# Designing a minibinder for a Nitrosopumilus output domain-containing protein

Target, from Nitrososphaeria: MQNQHATNHDEFVIRVSKLVREHLTRVLGNSTVMVIDSWLRQRGCRGIEDVCIDPEKVKLYLHMIFRDAAILLENEVARALEEEFLSYPEDNDHVKEVMLIVKKLRTHNR

Starting binder: PSEENVEPGEFSAIVPREKEEKAKEVIDKVVEEYRGEVIKSAEIEVIPEGDRVKIILHLKIPLEADLDEQLDMYADLFRAIHKVLKEENQ

Modelled complex:
């Protein structure tokens, strides 16, 4: 029971990270994503897909790089996450966690 | 041997058909800003996709190009396209 919860969360983080990378690569292209990854690694991040771990930190870095255009990227990631988890039961804990991430990505300063 | 010291780079964007020419124009402006130390050569390819077009910029980038300057170039390309997409047709 305890090991099941840890394993499920690790698998969830990997899946969300892969989805985020796939959609950002579709929008920005592979070259852009690779350069962003290198830039982020110099700053102690593992890569652009750290949304599950620290979505506020990833949001900060996207705004440093893209300024107001970062909002487009954040909205695309939020939409992709929502669409991927639409087929899951509504009371699923992962769906709830995804929706918190989506909410944080869609929070915008005036 | 000069061609050995580059690596391929790519930028792409999907824009409405009516914005194709403006998108190419802003891409060209960014390419000219970074030509030399970051961009050795650039070629634009356009692929129709229904009521939209996919614009692909194929780049040759010197192996020793500065990482921060490469990021600035890609960010500038993306921001330029973002501005084109935000423009009103009216």

All structures and binding effects here are computed, not measured.

## The binder's strands and helix 2

Might mutating binder serine 12 to alanine, where strand 1 grazes target Val27 and Leu28, weaken binding? No; it should bind better, and this variant becomes the template, the design that further mutations build on. Ala12 pairs its backbone with target Leu28, as binder Glu10 now does with target Ser31. A small nonpolar side chain probably lets the backbones approach.

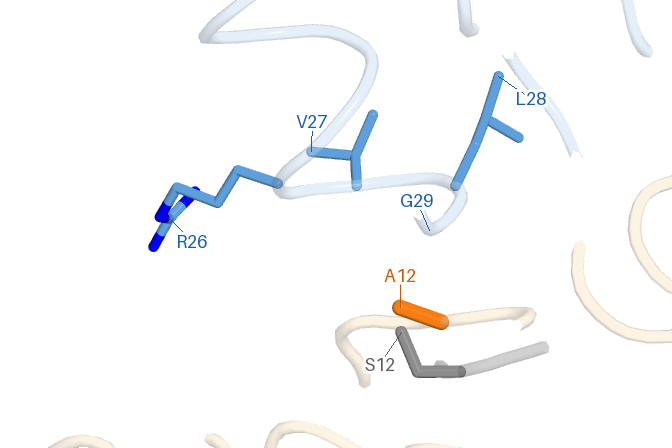
Serine 12 to alanine near target Val27 and Leu28, with the old side chain gray, the new one orange and target residues blue. Only one of the repeated predictions is pictured each time, with dashes for its possible hydrogen bonds; the text follows the consensus of the predictions, so the two can differ.

Binder Arg79 hydrogen-bonds to the backbone of target Ile65 and rests on Phe66 and Arg67. Does arginine 79 to tyrosine improve on the template? No, predicted binding is far poorer. Tyrosine only skims the target, probably lacking the flexible reach to make that bond.

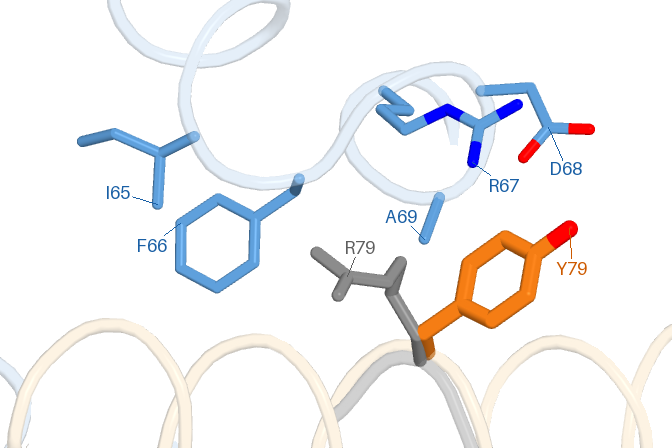
Arginine 79 to tyrosine near target Ile65, Phe66 and Arg67.

Binder Ala12 pairs with target Leu28, Lys54 grazes target Arg26, and Tyr74 lies against target Ser31, Thr32 and Val35. Do alanine 12 to lysine, lysine 54 to methionine and tyrosine 74 to phenylalanine together sacrifice strength? Yes, predicted strength drops sharply. Lys12 adds target Gly29 and Phe74 keeps the same neighbors, but Met54 has no lasting contact and Glu10's backbone pairing disappears. No single mutation can be blamed.

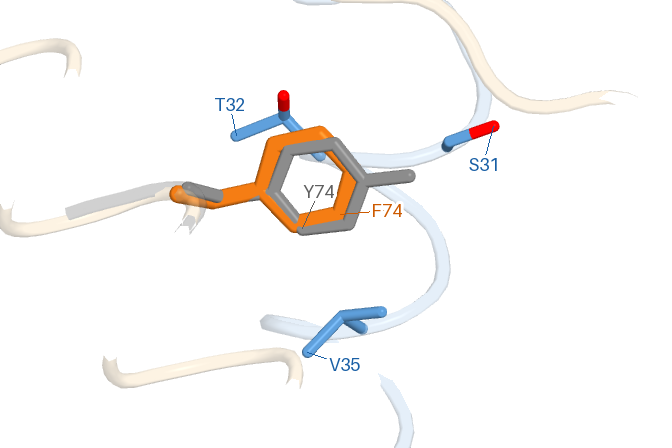
Tyrosine 74 to phenylalanine near target Ser31, Thr32 and Val35.

Might alanine 12 to valine alone, at the binder's pairing with target Leu28, weaken binding? Yes, poorer binding is expected. Valine keeps that bond and presses against target Val27, Leu28 and Gly29, yet Glu10 loses its pairing. The branched side chain may nudge the strand out of position.

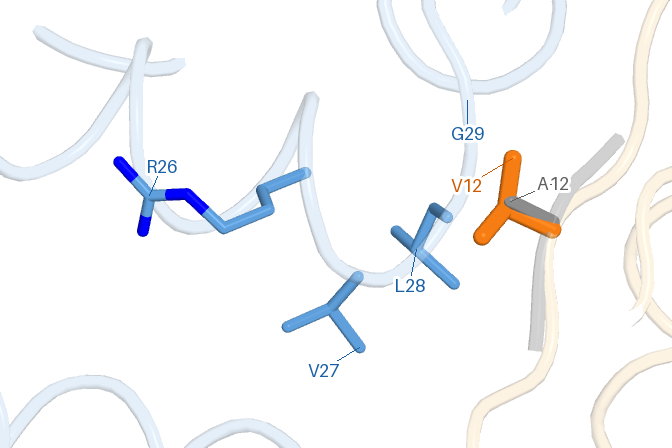
Alanine 12 to valine near target Val27, Leu28 and Gly29.

Binder Glu49, on strand 2, only brushes target Arg26. Does glutamate 49 to arginine make a better binder? No, a far poorer one is predicted. Arg49 finds no stable partner, and Glu10's pairing is lost. Repulsion from target Arg26 is a plausible cause.

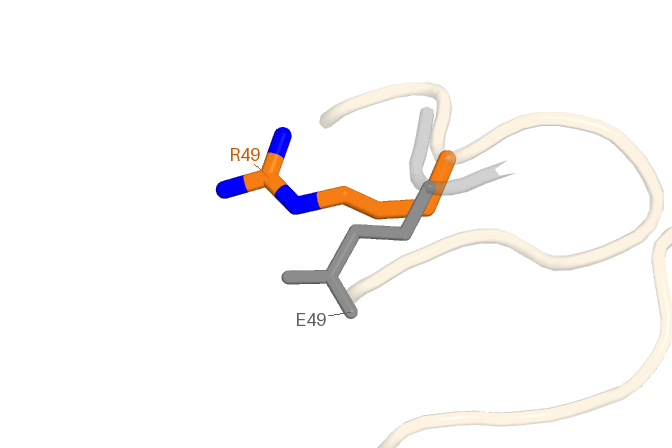
Glutamate 49 to arginine, with the old binder laid onto the new pose and no target residue close enough to draw.

## Helix 2 and the target's hydrophobic face

Binder Leu71 nestles against target Val35, Trp39 and Ile65. Does leucine 71 to tyrosine cost binding strength? Yes, the predicted loss is large. Tyrosine hydrogen-bonds to target Ser38 but leaves Ile65, while binder Leu67 loses its packing. The ring seems too large here.

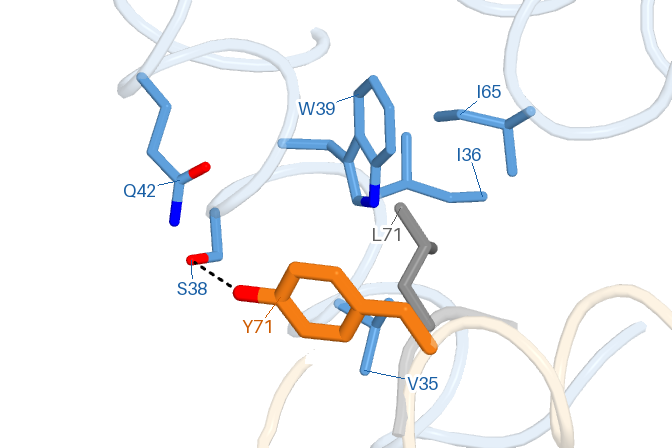
Leucine 71 to tyrosine near target Val35, Ser38, Trp39 and Ile65.

Binder Phe78 sits among target Leu28, Phe66, Ala69, Leu72 and Leu73. Might phenylalanine 78 to arginine bind more poorly? Yes, much poorer binding is expected. Arginine gives up target Ala69 and Leu72, and burying a charge in this greasy pocket is probably costly.

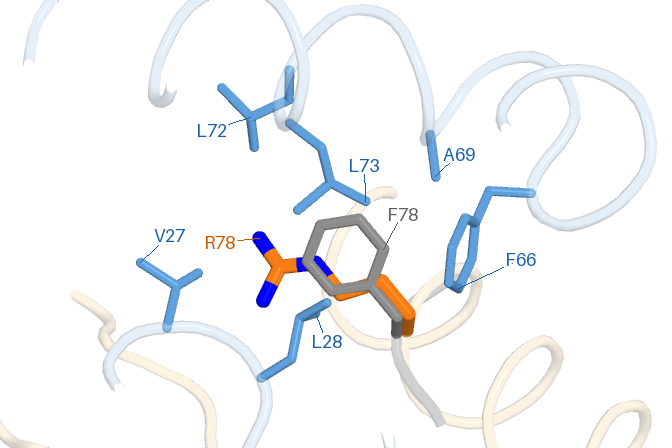
Phenylalanine 78 to arginine near target Leu28, Phe66 and Leu72.

Binder Lys54 and Gln70 lightly touch target Arg26 and Val35, respectively, and Arg79 bonds to target Ile65. Do lysine 54 to tryptophan, glutamine 70 to leucine and arginine 79 to tryptophan beat the template? No, predicted binding is far weaker. No reliable binding geometry emerges, so contacts cannot explain why.

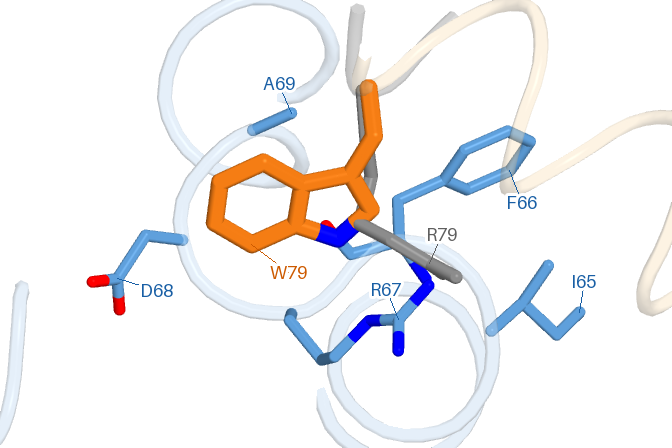
Arginine 79 to tryptophan near target Ile65, Phe66 and Arg67.

Binder Ile14 rests on target Arg26, Leu67 on target Val35 and Ser38, and Leu85 grazes target Leu72. Do isoleucine 14 to aspartate, leucine 67 to glutamate and leucine 85 to valine sacrifice strength? Yes, predicted strength falls steeply. Glu67 hydrogen-bonds to target Ser38 and Gln42, but Asp14 and Val85 lose touch and Glu10's pairing goes. The new bonds may not repay the lost packing.

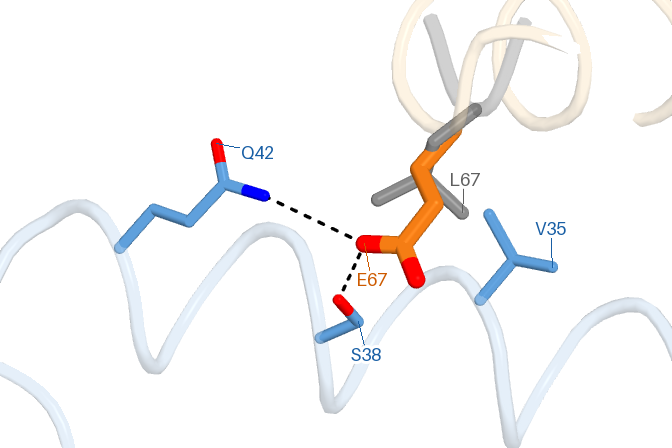
Leucine 67 to glutamate near target Val35, Ser38 and Gln42.

Binder Glu10 bonds to target Ser31, Ala75 meets target Ile65 and Phe66, and Phe78 fills the pocket alongside. Might glutamate 10 to arginine, alanine 75 to leucine and phenylalanine 78 to tryptophan weaken binding? Yes, a large loss is expected. The complex cannot be modelled with confidence; crowding is possible, but the culprit is unknown.

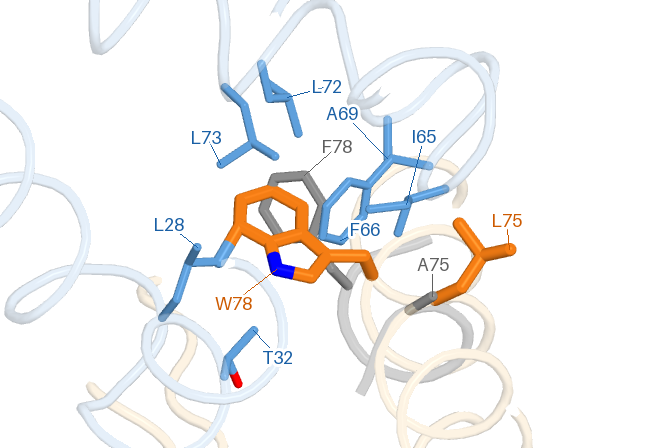
Alanine 75 to leucine and phenylalanine 78 to tryptophan near target Ile65, Phe66 and Leu72.

## Along strand 1

Binder Pro8 just reaches target Ser31. Does proline 8 to methionine give a better binder? No, the two are predicted to be on par, and the template stays. Methionine's contact is equally faint, suggesting a peripheral position.

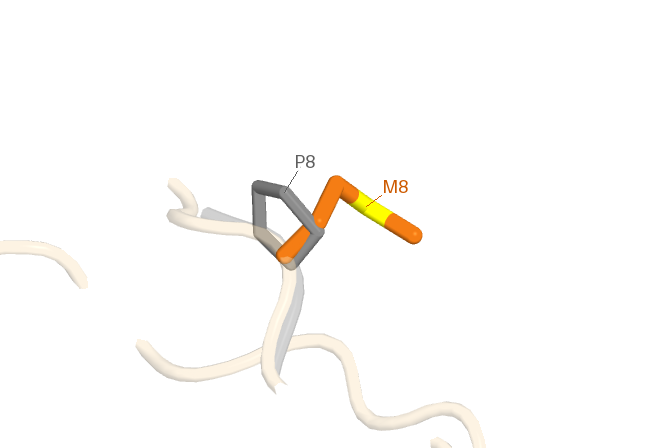
Proline 8 to methionine, with no target residue close enough to draw.

Binder Phe11 brushes target Leu28, Gly29 and Thr32. Does phenylalanine 11 to glutamine sacrifice strength? Yes, by a wide predicted margin. Glutamine hydrogen-bonds to target Thr32, but binder Glu10 and Ala12 both lose their backbone pairing. The ring may hold the strand in place.

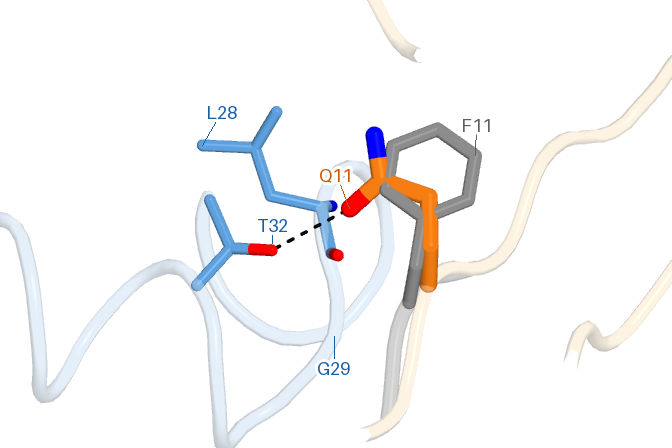
Phenylalanine 11 to glutamine near target Leu28, Gly29 and Thr32.

## Helix 2 and the surrounding strands and loops

Binder Lys54 grazes target Arg26, Asp66 has no steady contact, and His82 lies on target Ala69 and Leu72. Might lysine 54 to histidine, aspartate 66 to threonine and histidine 82 to tyrosine bind more poorly? No; this variant should bind better, and it becomes the template. His54 hydrogen-bonds to the backbone of target Arg26, Tyr82 extends to target Asp68, and Thr66 stays clear. Either new contact could help, but neither is tested alone.

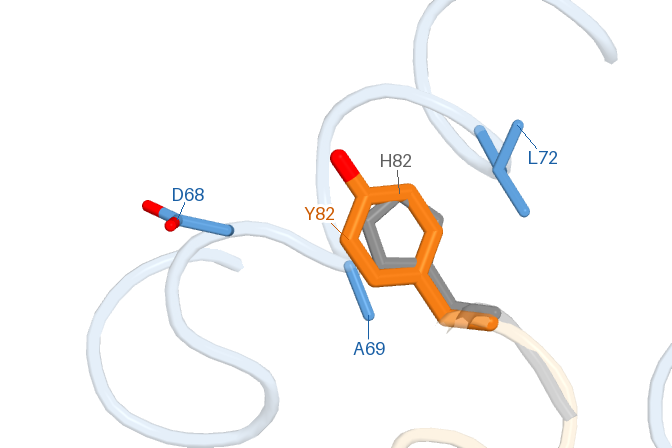
Histidine 82 to tyrosine near target Asp68, Ala69 and Leu72.

Binder Phe78 occupies its pocket, Arg79 bonds to target Ile65, and Glu87 lies off the interface. Do phenylalanine 78 to histidine, arginine 79 to tyrosine and glutamate 87 to glutamine improve on the template? No, predicted binding is much poorer. His78 hydrogen-bonds to target Thr32 but leaves Ala69, Leu72 and Leu73; Tyr79 loses the backbone bond, and Gln87 remains distant. Both helix mutations plausibly contribute.

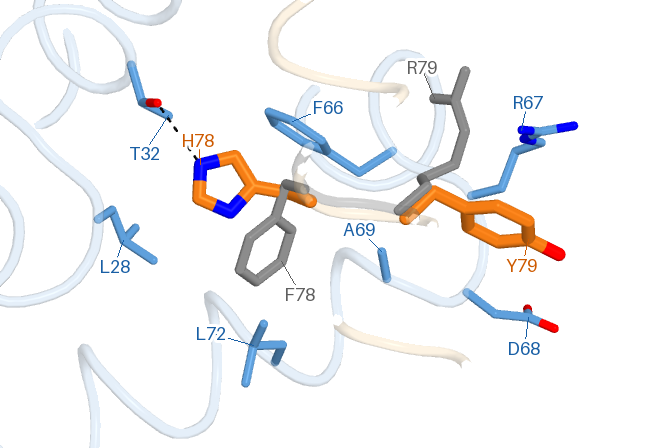
Phenylalanine 78 to histidine and arginine 79 to tyrosine near target Thr32, Phe66 and Arg67.

Binder Leu67 covers target Val35, Ser38, Trp39 and Gln42, Gln70 meets target Val35, and Tyr82 lies along target Asp68, Ala69 and Leu72. Do leucine 67 to isoleucine, glutamine 70 to leucine and tyrosine 82 to phenylalanine sacrifice strength? No, predicted strength is preserved, though the template stays. Ile67 retains only target Ser38 and Trp39, while the others keep their partners. The hydroxyl of Tyr82 may be dispensable.

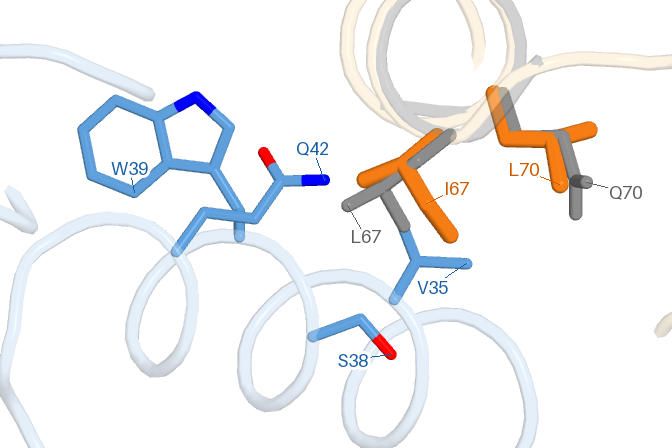
Leucine 67 to isoleucine and glutamine 70 to leucine near target Val35, Ser38 and Trp39.

Binder Glu49 now forms a salt bridge with target Arg26, His54 bonds to that arginine's backbone, and Ala75 meets target Ile65 and Phe66. Might glutamate 49 to lysine, histidine 54 to methionine and alanine 75 to methionine weaken binding? Yes, far poorer binding is expected. With no dependable model of the complex, charge reversal, a lost bond and crowding all remain guesses.

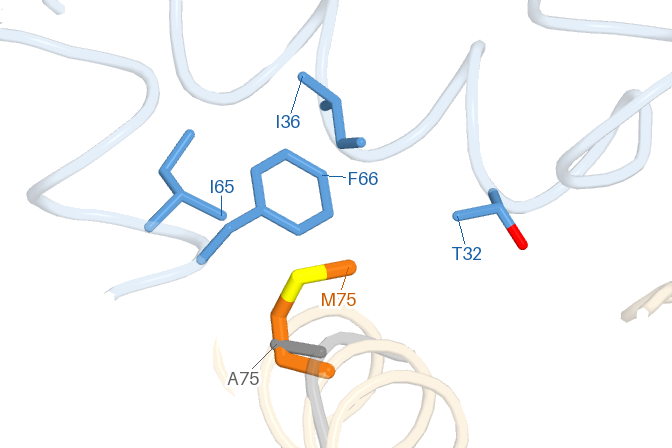
Alanine 75 to methionine near target Ile65 and Phe66.

Is leucine 67 to phenylalanine, where the binder covers target Val35, Ser38, Trp39 and Gln42, an improvement? No, it is predicted to bind more poorly. The ring keeps those neighbors, but binder Gln70 parts from target Val35, and binder Arg79 from target Arg67. Extra bulk may shift the helix.

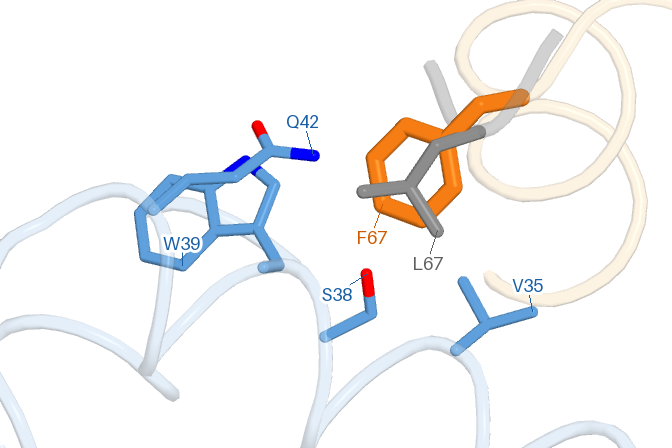
Leucine 67 to phenylalanine near target Val35, Ser38, Trp39 and Gln42.

Binder Glu37 sits in a loop with no lasting target contact. Does glutamate 37 to threonine sacrifice strength? No, predicted strength holds, and the template stays. Threonine is also out of contact, which likely explains the tie.

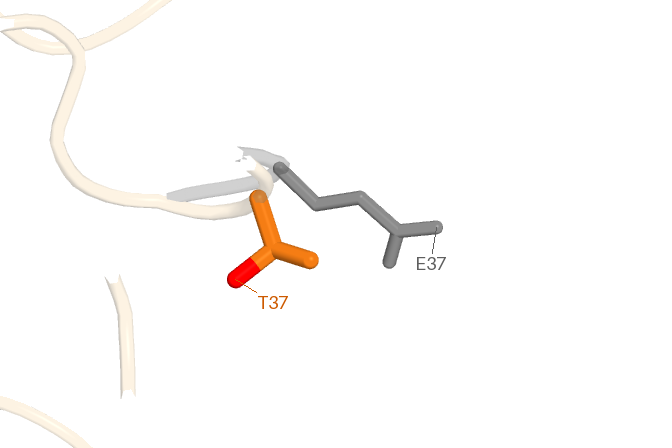
Glutamate 37 to threonine, with no target residue close enough to draw.

## What the predictions favor

The best design carries Ala12, His54, Thr66 and Tyr82, and is predicted to bind far better than the starting binder, with a confidently modelled interface.

Final binder: PSEENVEPGEFAAIVPREKEEKAKEVIDKVVEEYRGEVIKSAEIEVIPEGDRVHIILHLKIPLEATLDEQLDMYADLFRAIYKVLKEENQ

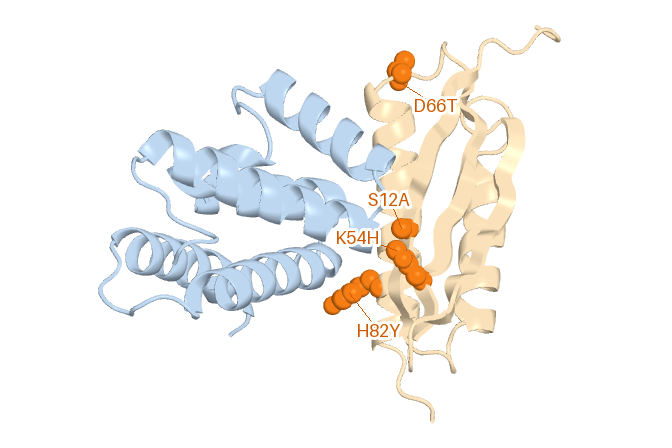
The final complex, target pale blue and binder pale orange, with side chains that differ from the start as orange spheres.

The predictions favor a binder strand paired with target Leu28 and Ser31 through the backbones of Ala12 and Glu10, with position 12 small and nonpolar and Phe11 retained. Around target Arg26, they favor an acid at binder position 49, alongside Ile14 and the hydrogen-bonding His54.

On binder helix 2, they favor aliphatic side chains at 67 and 71, phenylalanine in the pocket at 78, and arginine at 79 to reach the backbone of target Ile65. Tyr74, a small Ala75 and an aromatic ring at 82 complete the face, though these positions are only varied in combinations.

The changes to avoid are extra bulk at 12, 67 or 71, a positive charge at 49 or 78, a ring at 79, and trading hydrophobic packing or backbone pairing for a side-chain hydrogen bond.